Redesigning a nanobody against a Desulfovibrio redox-active protein

The target is a redox-active protein from Desulfovibrio, and the sequence used may be one domain of it.

Target sequence: MDAHQETDRRIAEMVRACYWDRDINCARTTLYCMSRLFDLPLDPQLDRAAIGLNGAGRMGCQCGLLEGALLFLGIHASFLGKTEKEVCAVCGRYTAAFQKHFGGIDCRVLRPGGFQKSDPPHLCEGLTVEAVRLLHDFVAALR

The binder is a nanobody, numbered sequentially along the chain shown.

Starting binder sequence: QVQLQESGGGLVQAGGSLRLSCAASGNTSSIIMMGWYRQAPGKEREFVAAIDNDGNTNYADSVKGRFTISRDNAKNTVYLQMNSLKPEDTAVYYCASFGVAYWGQGTQVTVSS

Every structure and every verdict on binding below is computed; nothing here has been measured.

The first candidate carries I32E/F98Y/G99F. In the starting design, the baseline for now, I32 in CDR1 packs against the target's L127. In CDR3, F98 lies against R111, P112 and L123 of the target, and G99 pairs backbone to backbone with its L110. Scoring I32E/F98Y/G99F suggests much poorer predicted binding to the target, so the baseline stays. The model finds no reliable placement for the variant, leaving no new contacts to read. A likely contributor is E32, which puts a charge where an oily side chain met a leucine, but the three substitutions are not separated.

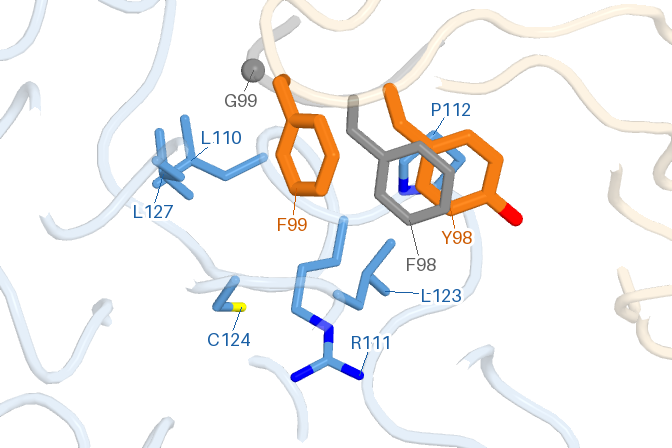
Close-up of F98Y and G99F, with the old side chains in gray, the new ones in orange and target residues including L110, R111, P112 and L123 in blue. These views use one predicted model apiece and draw its polar contacts as dashes; the description keeps to bonds found in a majority of the models.

The next candidate has a single substitution, S97V, in CDR3. S97 makes only marginal contact with the target's P112. The predicted grip of the S97V variant on the target loosens greatly, and the baseline is kept. No dependable pose emerges. Valine is bulkier than serine and lacks its hydroxyl, so the loop may need something small or polar here, though the contacts themselves don't explain so large a drop.

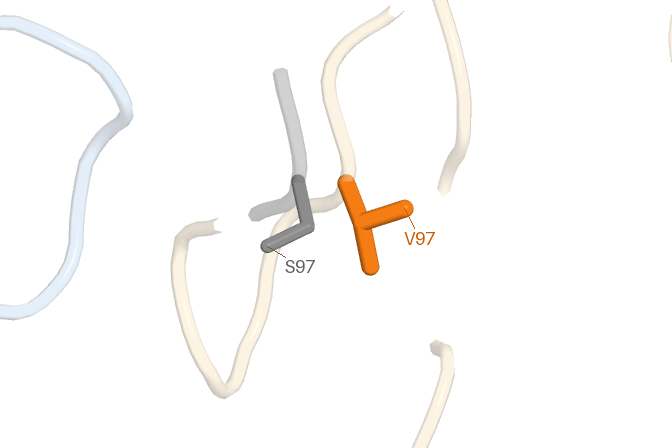
Close-up of S97V, where no target residue is close enough to be drawn.

F98L/G99I returns to the middle of CDR3. It replaces the phenylalanine that packs on the target's R111, P112 and L123, and the glycine whose backbone pairs with L110. The way I see it, F98L/G99I is a large predicted loss for binding, and the baseline doesn't change. The binder's position on the target becomes uncertain. Leucine keeps the oily character of F98 but loses the flat aromatic ring, while isoleucine adds bulk where there was none. Either could be responsible.

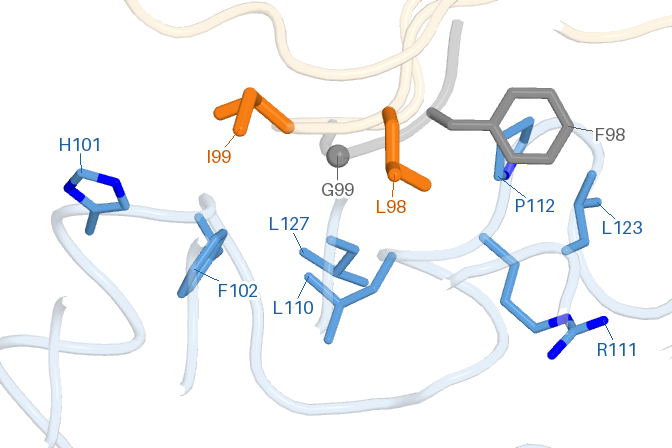
Close-up of F98L and G99I beside target residues including L110, R111, P112 and L123.

S30N/G99W/A101E spans two loops. S30 in CDR1 hydrogen-bonds to the backbone of the target's H101. G99 makes its backbone pairing with L110, and A101 makes another with V109 while resting on R111 and P112. The S30N/G99W/A101E variant binds the target much worse, probably, by this prediction, so the baseline carries on. Again the modelled interface can't be trusted in detail. The two CDR3 substitutions put large side chains in place of very small ones, which may crowd the loop, but the blame can't be divided.

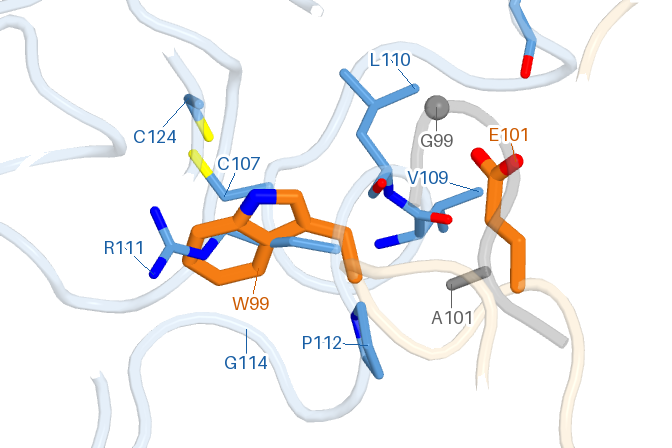
Close-up of G99W and A101E, with the variant laid onto the earlier design's pose, near target residues including V109, L110, R111 and P112.

N58G/A96S/V100A trims side chains instead. N58 in CDR2 packs on the target's P120 and L123, A96 in CDR3 sits against P112, and V100 just grazes F102, V109 and L110. Scoring N58G/A96S/V100A suggests far poorer predicted binding to the target, and the baseline holds. No settled arrangement is left to inspect. Glycine has no side chain to cover P120 and L123, a plausible part of the loss, but the other two substitutions are not ruled out.

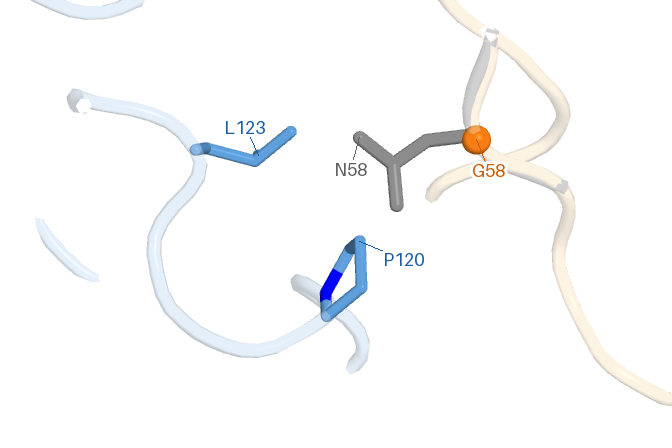
Close-up of N58G, with the variant laid onto the earlier design's pose, near the target's P120 and L123.

S30Q/I32R works entirely within CDR1. S30 holds the backbone of the target's H101 by a hydrogen bond, and I32 packs on L127. The predicted grip of the S30Q/I32R variant on the target tightens, and this candidate becomes the new baseline. Q30 keeps the hydrogen bond to the H101 backbone and also reaches F102. R32 hydrogen-bonds to H101 and forms a salt bridge with E130. Opposite charges meeting at E130 probably help, although the separate share of Q30 is unknown.

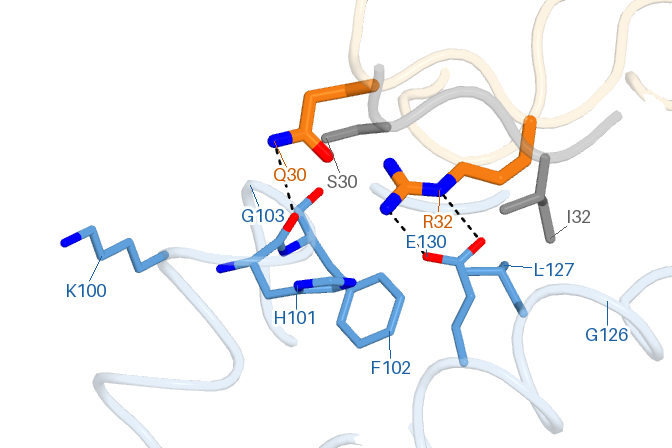
Close-up of S30Q and I32R with target residues including H101, F102, L127 and E130.

N58L/S97R is built on that new baseline. N58 still packs on the target's P120 and L123, and S97 still has little to do with P112. The way I see it, N58L/S97R is a heavy predicted loss for binding, so the baseline remains in place. The variant has no well-defined pose. Leucine should be at ease beside a proline and a leucine, so the large, charged arginine at 97 is the likelier problem, but the pair was not split.

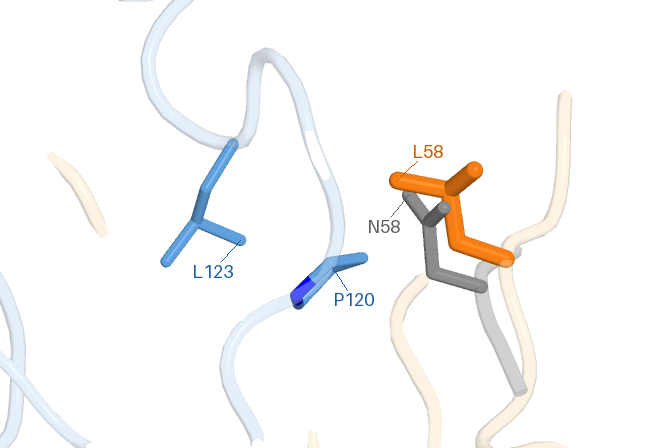
Close-up of N58L with the target's P120 and L123.

R32K/S97N swaps one positive charge for another in CDR1 and one polar residue for a larger one in CDR3. R32 bonds to the target's H101 and pairs with E130; S97 remains at the margin of P112. The R32K/S97N variant binds the target far worse, probably, on the computed evidence, and is not carried forward. The model is unsure where the binder sits. Lysine keeps the charge, so charge alone doesn't explain the result, and the extra size of N97 may matter as much.

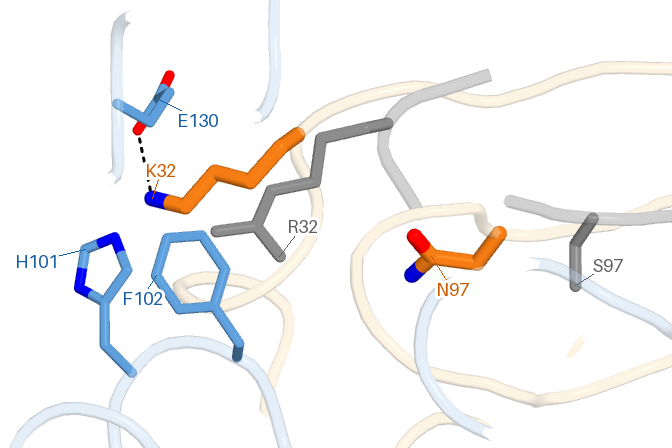
Close-up of R32K and S97N with the target's H101, F102 and E130.

N58H stands alone in CDR2, replacing the asparagine that packs on the target's P120 and L123. Scoring N58H suggests better predicted binding to the target, and it becomes the baseline. H58 still packs on L123 but no longer makes the P120 contact. Histidine's aromatic ring may suit the leucine, yet the contact list is shorter than before, so it doesn't really account for the gain.

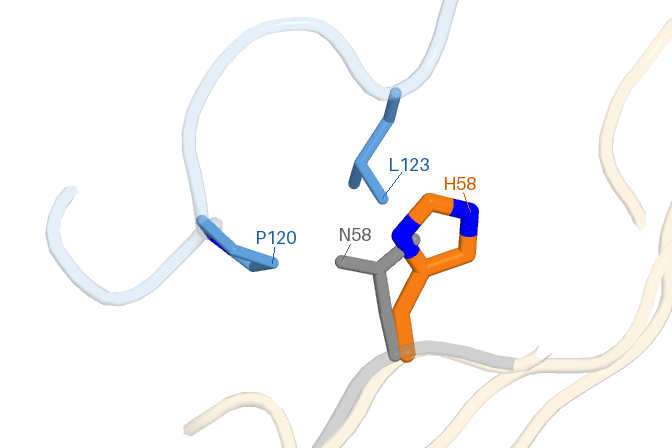
Close-up of N58H with the target's P120 and L123.

F98W enlarges the aromatic residue at the centre of CDR3, where F98 packs on the target's R111, P112 and L123. The predicted grip of the F98W variant on the target loosens sharply, and the baseline is unchanged. W98 now hydrogen-bonds to the backbone of H122 and L123 instead of making the old packing contacts, and R32 loses its contact with L127. The larger ring apparently isn't accommodated in the same way in this setting.

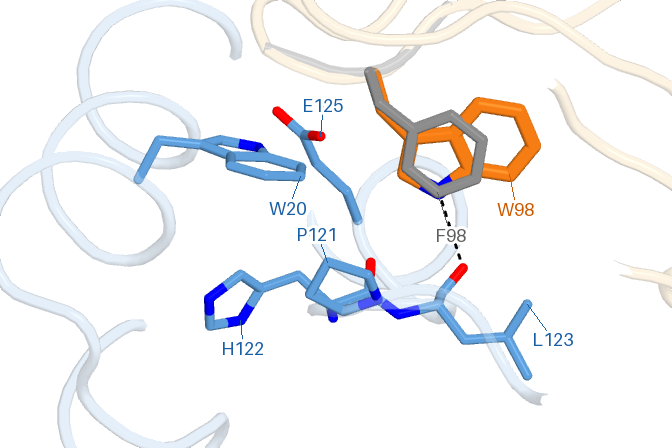
Close-up of F98W, with the old binder laid onto the new pose, near target residues including H122 and L123.

A101S adds a hydroxyl at the far end of CDR3. A101 pairs through its backbone with the target's V109 and packs on V109, R111 and P112. The way I see it, A101S is a predicted loss for binding, so the alanine stays in the baseline. S101 keeps the backbone pairing and its contacts with V109 and R111 but drops P112. The added polarity may be slightly unwelcome, though such a small change in contacts is weak evidence.

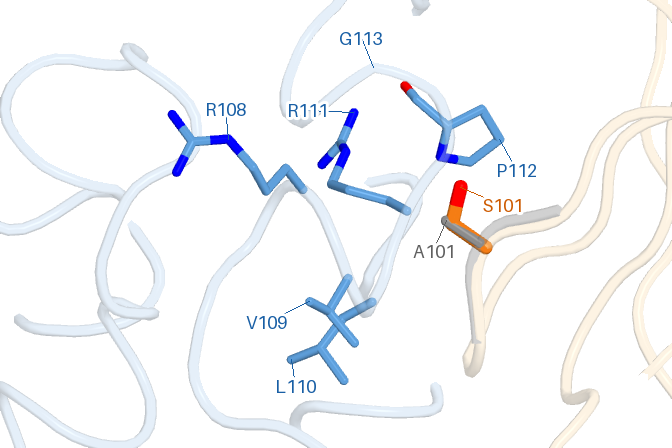
Close-up of A101S with target residues including V109, R111 and P112.

R32V/N56R/F98W combines three sites. R32 pairs with the target's E130 and packs on L127, N56 in CDR2 has no steady contact, and F98 packs on R111, P112 and L123. The R32V/N56R/F98W variant binds the target far better, probably, according to the prediction, and becomes the baseline. V32 packs on F102, L127 and E130, while R56 packs on E125 and forms a salt bridge with it. W98 keeps all the packing contacts of F98. Nearby, N53 gains a hydrogen bond to E130, D52 touches G126, and Q30 moves its hydrogen bond from the backbone of H101 to that of K100. Y37 loses P112, and A101 loses V109. The new charge pair at E125 is an attractive explanation, but the gain belongs to the combination.

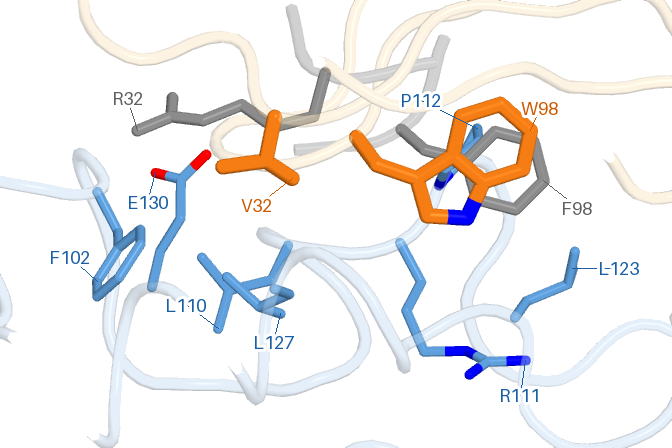
Close-up of R32V and F98W with target residues including F102, R111, P112, L123, L127 and E130.

A101S is tried again on this changed background, where A101 pairs with the backbone of the target's V109 and packs on R111 and P112. Scoring A101S suggests essentially unchanged predicted binding to the target, and the baseline is retained. S101 keeps the backbone pairing and P112 but loses R111. Serine is nearly as small as alanine, which may be why it is tolerated here.

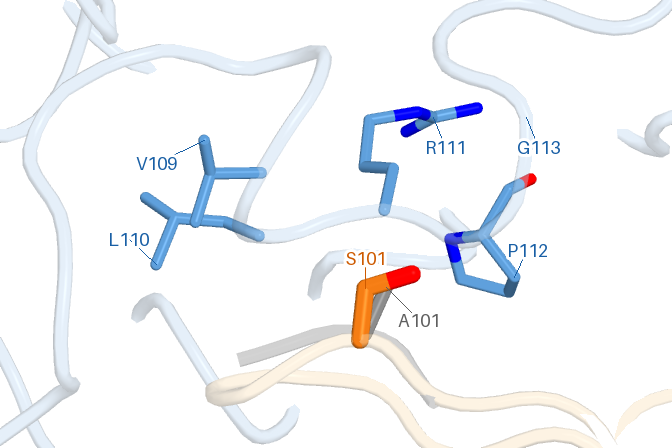
Close-up of A101S with target residues including V109, R111 and P112.

T28I/A101S adds a CDR1 substitution at a position with no steady target contact, alongside the same change to A101. The predicted grip of the T28I/A101S variant on the target neither tightens nor loosens noticeably, so the baseline stays. I28 still makes no steady contact. S101 keeps its backbone pairing and packs on V109 rather than R111 and P112. Q30 now bonds to the backbone of F102, V32 reaches G126, and G99 pairs with the backbone of G103. These gains and losses may roughly cancel.

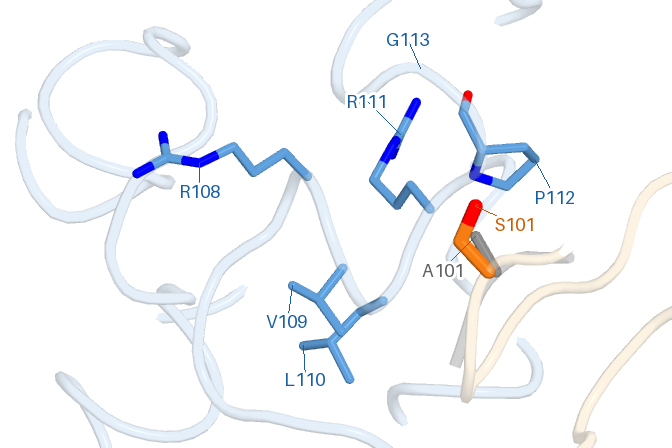
Close-up of A101S with target residues including V109, R111 and P112.

T28I/D54G/A101S also alters D54, a CDR2 residue that, like T28, has no steady contact with the target. The way I see it, T28I/D54G/A101S is a predicted non-event for binding, and the baseline is not replaced. G54 and I28 both remain without steady contacts, and the other shifts match those of the previous candidate. Removing a charge that has no partner on the target would be expected to matter little.

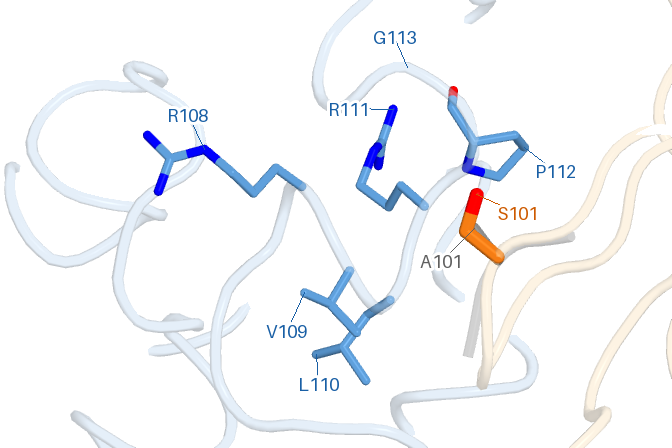
Close-up of A101S with target residues including V109, R111 and P112.

V100N puts a polar side chain into CDR3, where V100 pairs backbone to backbone with the target's F102 and packs on G103. The V100N variant binds the target about equally, probably, in the model's estimate, and the baseline is kept. N100 retains the backbone pairing but loses the packing on G103. Since that pairing doesn't rely on the side chain, its survival may explain the small effect.

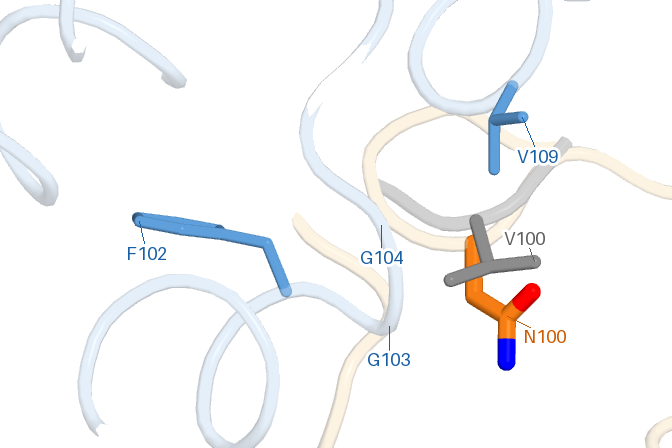
Close-up of V100N with the target's F102, G103, G104 and V109.

A101L places a larger oily residue where A101 pairs with the backbone of the target's V109 and packs on R111 and P112. Scoring A101L suggests poorer predicted binding to the target, and the alanine stays. L101 keeps every one of those contacts and adds packing on V109. Elsewhere, Y37 reaches P112, Q30 bonds to the backbone of F102, and G99 pairs with G103. The contacts therefore don't explain the loss; leucine's extra bulk may carry a cost they don't show.

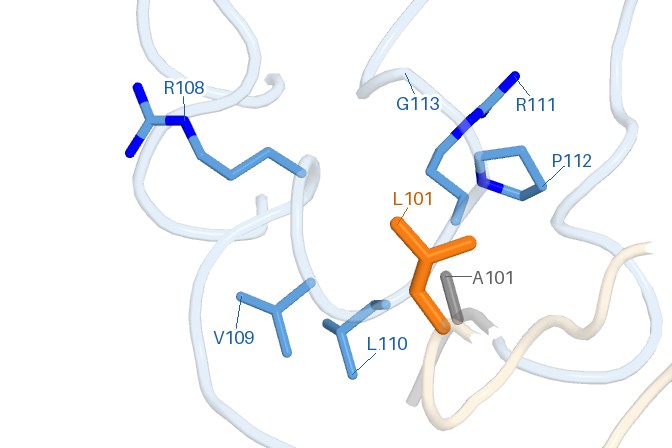
Close-up of A101L with target residues including V109, R111 and P112.

The best design overall is the R32V/N56R/F98W candidate. Relative to the start it carries S30Q, I32V, N56R, N58H and F98W, and its predicted binding is far better.

Final binder sequence: QVQLQESGGGLVQAGGSLRLSCAASGNTSQIVMMGWYRQAPGKEREFVAAIDNDGRTHYADSVKGRFTISRDNAKNTVYLQMNSLKPEDTAVYYCASWGVAYWGQGTQVTVSS

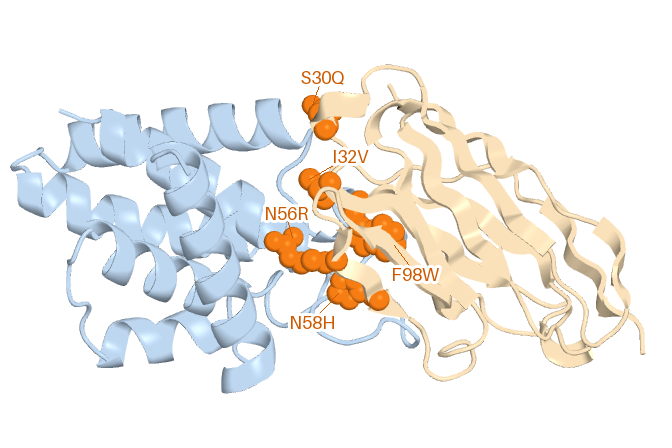
The whole final complex, with the target in pale blue, the binder in pale orange and the side chains that differ from the start shown as orange spheres.

For this target, the predictions favor a binder that combines a compact, aromatic-centred CDR3 with well-placed polar and charged groups in CDR1 and CDR2. Position 98 wants a large aromatic to cover the target's R111, P112 and L123. Tryptophan does this in the final design but fared badly alone on an earlier baseline, so its value depends on its surroundings. Around it, small residues are the safer choice. Glycine at 99 and alanine at 101 support backbone pairing with L110 and V109; serine at 101 is tolerated in the final setting, while leucine is predicted to be worse. Serine at 97 is best left alone: valine failed by itself, and arginine and asparagine failed in company. Position 100 accepts valine or asparagine.

In CDR1, glutamine at 30 suits the exposed backbone around K100 and H101. Position 32 can work as arginine, facing E130, or as valine, packing on F102 and L127; glutamate and lysine appeared only in failed combinations. In CDR2, arginine at 56 offers a charge partner for E125, though its own contribution was never isolated, and histidine at 58 is favored over asparagine beside L123. The framework also contributes, with Y37 contacting Q116 and D119, F47 covering S118, P120 and L123, and E44 pairing with K117. None of these was varied, so keeping them is prudent rather than proven. The main things to avoid are bulk in the tight parts of CDR3 and the assumption that more contacts must mean stronger predicted binding.